# Molecular recognition of a cytokinin phosphoribohydrolase by a minibinder

The target was cytokinin riboside 5'-monophosphate phosphoribohydrolase, an enzyme that releases cytokinins from their nucleotide precursors.

Target sequence: MNKRKVIPSLRSLADQERATAKKARASWQMFTIMAEFIEATEYLSEIRPAVSIYGSARLKPDTPHYKLAAQIARKLSDAGFAVISGGGPGIMEAANKGAHAGKAPSVGLNIELPHEQAGNHYQDISLRFRHFFTRKVTFVKNSDAVIVMPGGFGTLDELSEVLTLIQTKKSRLVPIILVGSEFWKGLLQWFRDQLIPMGLINPEDMNLMQVIDDPDQVLDAVLAFYEDSGEEEGSDDEGHPPRPDEDRMFYL

Starting binder, 68 residues: MRLDRRDEDELLRELRRIFRRYESGDTGGALIEFLAMFDRYFDRFSDNFRNRREFFYFLYRLFANSDR

The site centered on a helical stretch of the target, where Trp28, Met30, Phe31, Met34 and Ile38 formed a hydrophobic surface with Glu39 and Glu42 at one end. All three binder helices contacted this stretch. Every structure and every gain, loss or tie described here was computed rather than measured. Each mutant was built on, and compared with, the best design so far, called the incumbent.

## R52H/Y60I

In the binder's third helix, Arg52 touched target Thr41 and Glu42, with a backbone hydrogen bond to the latter, while Tyr60 lay against target Trp28 and Phe31. R52H/Y60I was expected to raise affinity and became the incumbent. His52 added a hydrogen bond to Glu42, Ile60 kept both aromatic partners, and binder Glu23 gained a hydrogen bond to target Ser27. Neither mutation could be credited alone.

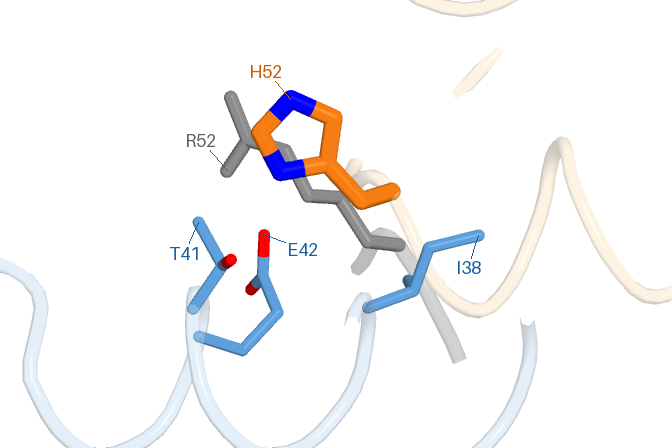
R52H beside target Ile38, Thr41 and Glu42, with the old side chain gray, the new one orange and target residues blue. Only one of the repeated predictions is pictured each time, with dashes for its possible hydrogen bonds; a bond that most other predictions lack is treated as absent in the text.

## D39V

Asp39, in the binder's second helix, had no steady target contact. D39V sharply decreased predicted affinity, leaving no reliable bound structure. The contacts did not explain this loss.

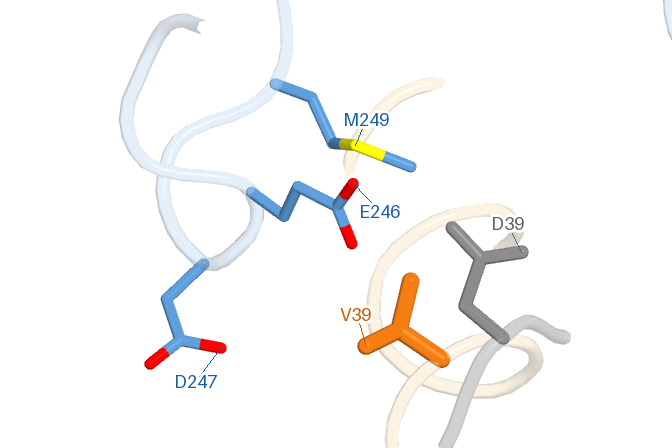
D39V laid onto the earlier pose, with target Glu246, Asp247 and Met249.

## F34Y

Binder Phe34, also in the second helix, nestled against target Met30, Phe31 and Met34. One would expect the F34Y mutant to bind far more weakly than the incumbent, and its position on the target was uncertain. Tyrosine adds only a hydroxyl, which was probably costly to bury among these nonpolar neighbors.

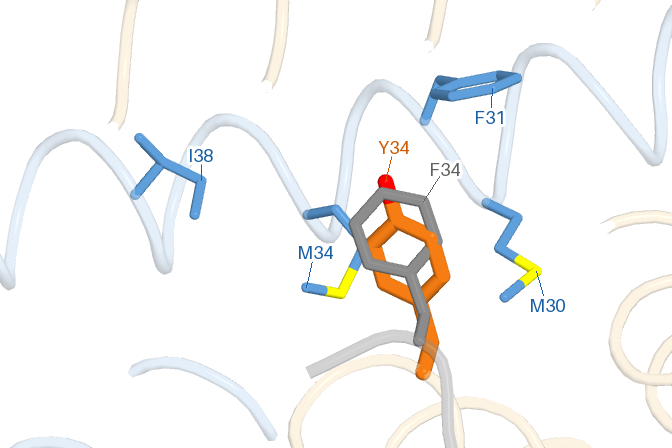
F34Y with target Met30, Phe31, Met34 and Ile38.

## F34K/R53Y

This mutant replaced the same ring along with third-helix Arg53, which formed a salt bridge with target Glu39. F34K/R53Y greatly weakened modelled binding and gave no dependable complex. A charge in the hydrophobic patch and the loss of an ion pair were both plausible causes.

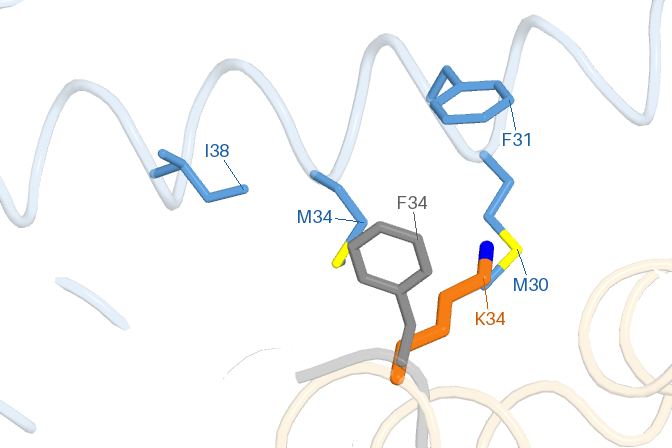
F34K laid onto the earlier pose, with target Met30, Phe31, Met34 and Ile38.

## Y22V

Tyr22, in the binder's first helix, rested on target Met30. Y22V was expected to lower affinity drastically, and the mutant could not be placed with confidence. Valine probably lacked the reach and broad face with which an aromatic ring covers methionine.

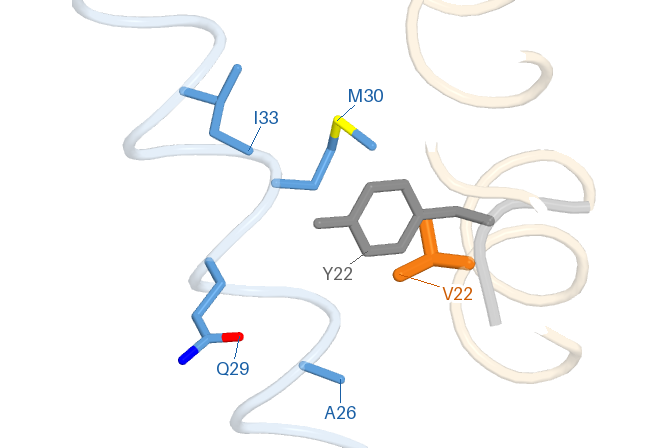
Y22V with target Ala26, Gln29, Met30 and Ile33.

## L31Y

Second-helix Leu31 of the binder contacted target Met30, Ile33, Met34 and Phe133. L31Y barely altered predicted affinity, so the incumbent stayed. Tyrosine met the same partners, suggesting room for a ring but little benefit from one.

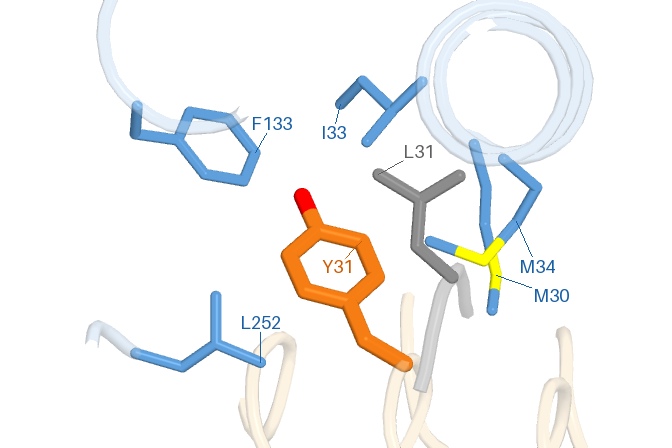
L31Y with target Met30, Ile33, Met34, Phe133 and Leu252.

## F38E

Phe38, further along that binder helix, leaned on target Ile38. The F38E mutant would be expected to bind much less tightly, and no convincing complex emerged. A carboxylate was presumably a poor substitute for a ring against this aliphatic side chain.

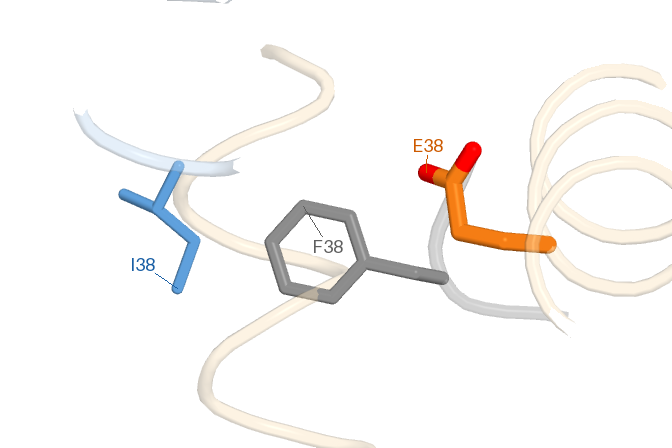
F38E with target Ile38.

## Y22I

Binder Tyr22, the neighbor of target Met30, was next exchanged for isoleucine. Y22I severely weakened computed binding, again without a trustworthy pose. Together with valine, it suggested that hydrophobicity alone was insufficient here. Both replacements are also β-branched and may have sat poorly in the helix.

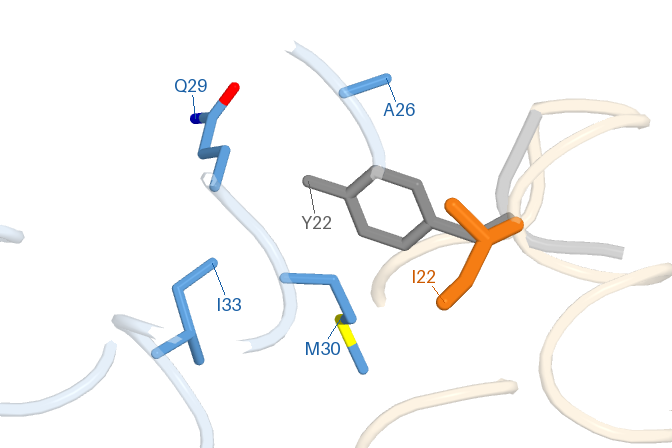
Y22I with target Ala26, Gln29, Met30 and Ile33.

## N51D/R53W

Asn51, in a binder loop, only grazed target Glu42, while binder Arg53 paired with target Glu39. N51D/R53W was expected to reduce affinity steeply, and its binding mode was unresolved. Removing a positive charge and adding a negative one near these glutamates was likely unfavorable, although the separate effects remained unknown.

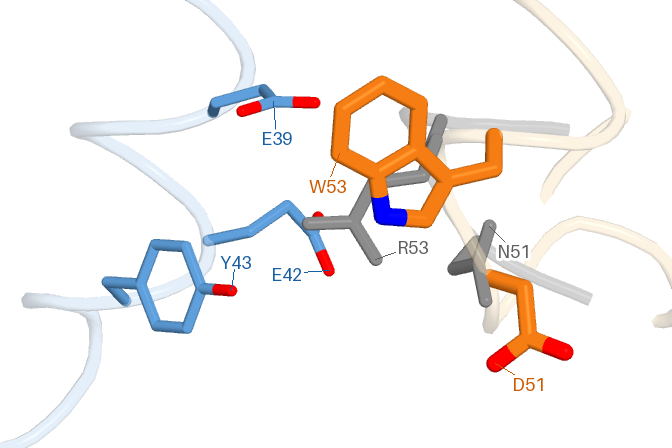
N51D/R53W laid onto the earlier pose, with target Glu39, Glu42 and Tyr43.

## F56L

Phe56, in the binder's third helix, spanned target Phe31, Met34, Ala35 and Ile38. F56L left predicted affinity about the same and was not adopted. Leucine kept all these partners, while binder His52 lost its hydrogen bonds to target Glu42 and new contacts appeared near the target's C-terminus. Nonpolar bulk seemed to matter more here than aromaticity.

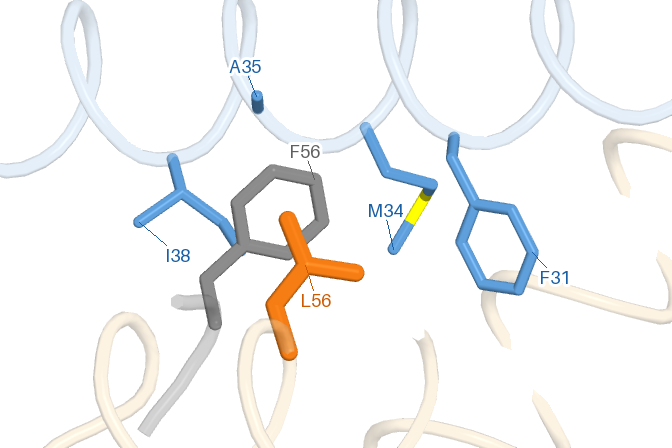
F56L with target Phe31, Met34, Ala35 and Ile38.

## G28E

Gly28, in the binder's second helix, made no consistent contact with the target. One would expect G28E to bind more tightly, and it became the incumbent. The pose shifted, with Glu28 lying against target Phe133 and forming a salt bridge with Lys136. Binder Ile32 also reached Phe133, and binder Arg53 paired with target Glu42. These gains apparently outweighed some lost hydrogen bonds and Glu28's proximity to the like-charged target Glu161.

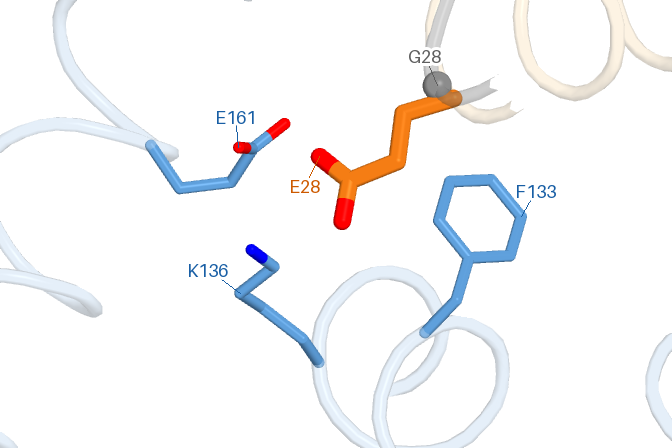
G28E, with the old binder laid onto the new pose, beside target Phe133, Lys136 and Glu161.

## F34R/F63R

Binder Phe34 still contacted target Met30, Phe31 and Met34, and third-helix Phe63 touched target Ser27 and Phe31. F34R/F63R greatly weakened modelled binding, with no credible docked arrangement. Either charge could have disrupted the nonpolar packing around Phe31.

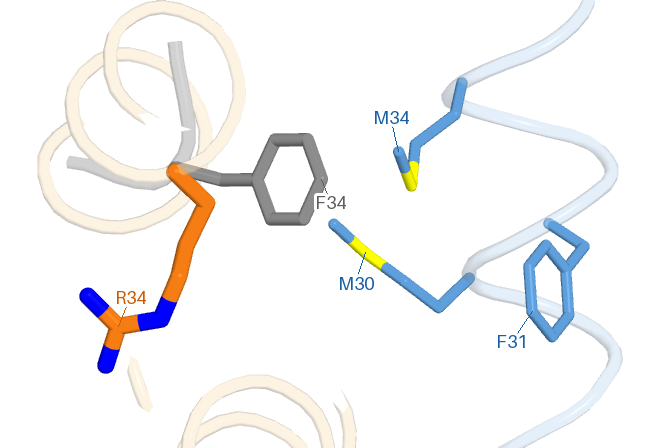
F34R with target Met30, Phe31 and Met34.

## I32E

Ile32, in the binder's second helix, lay against target Phe133, Leu165 and Lys170. I32E was expected to lower affinity and was discarded. Glutamate touched Phe133 and Leu252 but lost Leu165 and Lys170, forming no salt bridge with the lysine. This patch seemed to prefer a nonpolar partner.

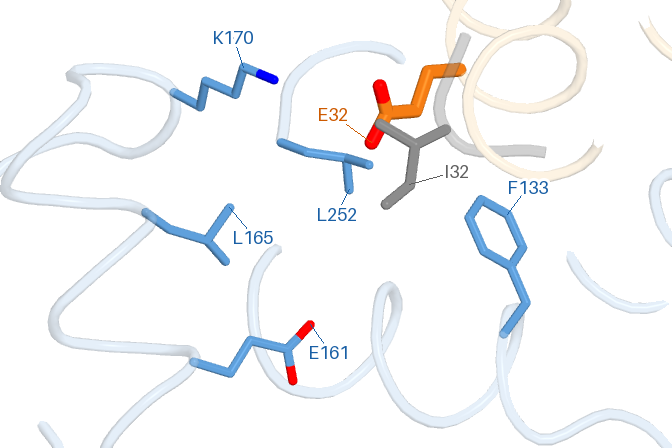
I32E with target Phe133, Glu161, Leu165, Lys170 and Leu252.

## I60W

Of its earlier partners, binder Ile60 now touched only target Phe31. I60W increased predicted affinity and was carried forward. The indole kept Phe31 and extended to target Thr32, probably covering more surface than isoleucine could. Binder Arg53 meanwhile traded its salt bridge with target Glu42 for simple packing.

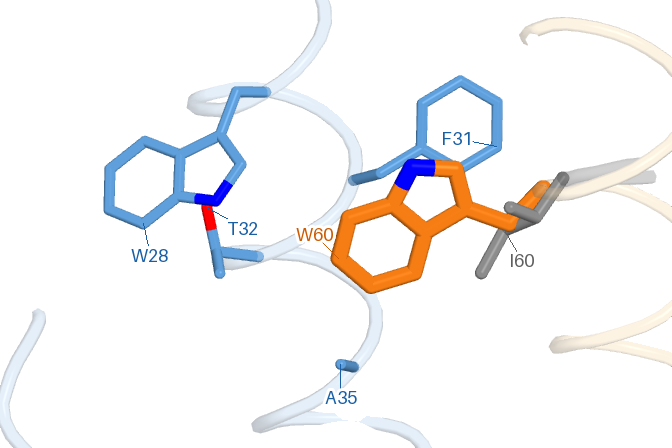
I60W with target Trp28, Phe31, Thr32 and Ala35.

## F63Q

Binder Phe63 sat against target Phe31. The F63Q mutant would be expected to bind far more weakly than the incumbent. Glutamine still touched Phe31, but binder Ile32 lost target Leu252 and binder His52 lost its backbone hydrogen bond to target Glu42. A polar amide probably could not reproduce the packing of one ring against another.

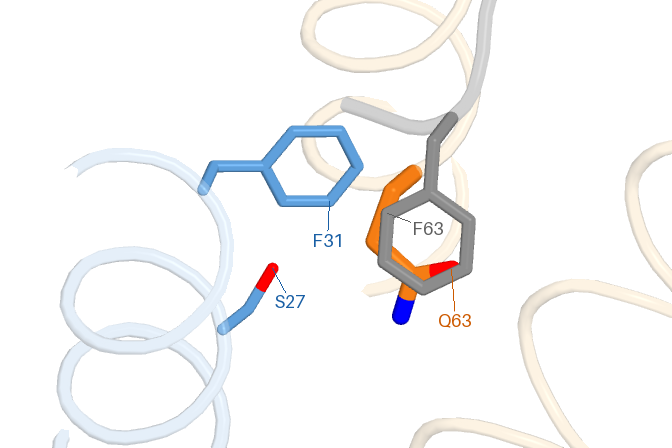
F63Q with target Ser27 and Phe31.

## I32W/H52Q

Binder Ile32 now contacted target Phe133 and Leu252, while binder His52 was hydrogen-bonded to target Glu42. I32W/H52Q strengthened modelled binding and became the incumbent. Trp32 spread across target Phe133, Val137, Leu165 and Lys170, and binder Leu35 gained Phe133 and Val137. Gln52 gave up the hydrogen bonds and merely brushed target Ile38 and Thr41. Broader hydrophobic packing was a plausible explanation, but neither mutation was tested alone.

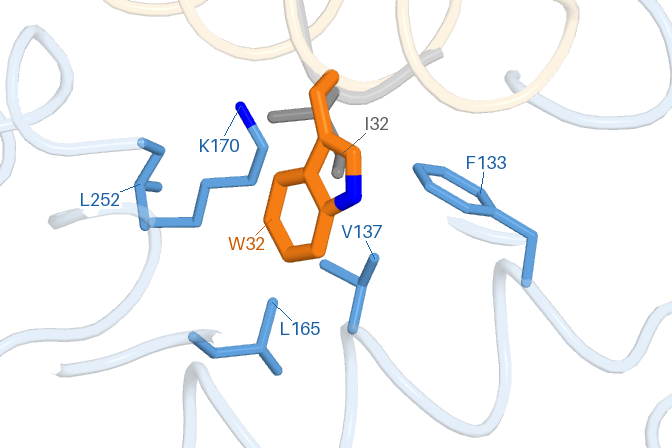
I32W with target Phe133, Val137, Leu165, Lys170 and Leu252.

## L31V

In this incumbent, binder Leu31 touched target Ile33, Met34 and Phe133. L31V was expected to lower affinity sharply. Valine exchanged Ile33 for Phe37, and the binder lost its Glu28 salt bridge and the contacts of Trp32 with target Lys170 and Phe34 with target Phe31. The shorter, β-branched side chain may have changed how the whole helix was seated.

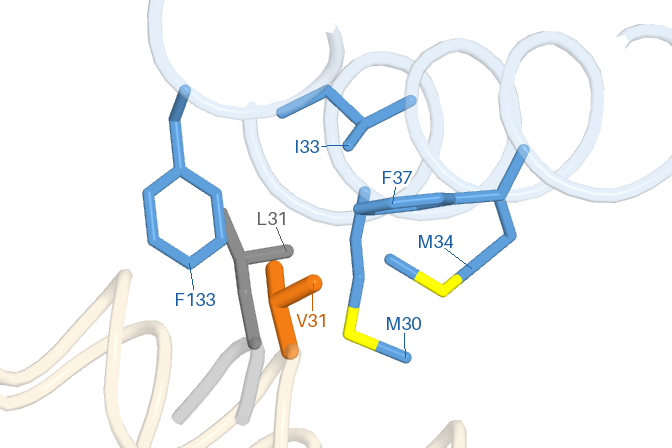
L31V with target Met30, Ile33, Met34, Phe37 and Phe133.

## L31Y revisited

Tyrosine again replaced binder Leu31 beside target Ile33, Met34 and Phe133, now with Glu28 and Trp32 nearby. This time L31Y decreased predicted affinity, and leucine was retained. The ring kept those partners and added target Met30, which binder Phe34 lost. Since the same mutation had been neutral earlier, the remodelled interface may have left it less room.

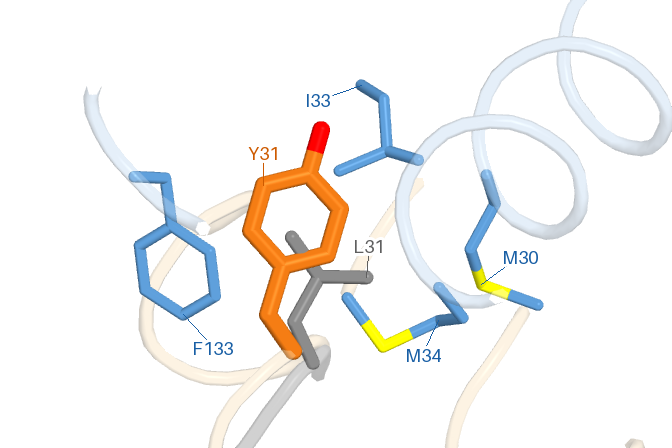
L31Y with target Met30, Ile33, Met34 and Phe133.

## The resulting design

The best design overall was the I32W/H52Q mutant, which differed from the start by G28E/I32W/R52Q/Y60W. It was predicted to bind far better than the starting binder, through a confidently modelled interface.

Final sequence: MRLDRRDEDELLRELRRIFRRYESGDTEGALWEFLAMFDRYFDRFSDNFRNQREFFYFLWRLFANSDR

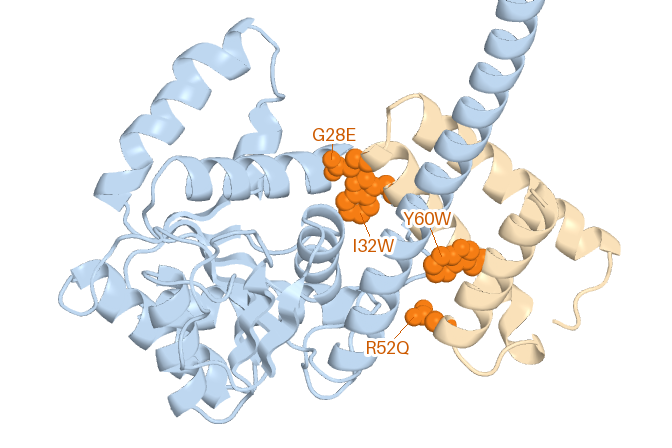
The final complex, with the target pale blue, the binder pale orange and side chains that differ from the start as orange spheres.

## What the target asked of a binder

The predictions favored a hydrophobic core around target Met30, Phe31, Met34 and Ile38, supplied by binder Tyr22, Phe34, Phe38 and Phe63. Position 56 accepted phenylalanine or leucine, and tryptophan surpassed isoleucine at 60. Leucine was the safest choice at 31, where tolerance of tyrosine depended on the background.

They also favored extending the interface around target Phe133, with binder Glu28 paired to target Lys136 and a nonpolar residue at 32, tryptophan in the best design. Binder Asp39 was worth keeping and ultimately formed a salt bridge with target Lys141. Arg53 near the target's glutamates also seemed prudent, though it was never mutated alone.

The changes to avoid, on these predictions, were β-branched residues at binder positions 22, 31 and 39, negative charge at 32 or 38, and added polarity at 34 or 63, even a single hydroxyl on Phe34.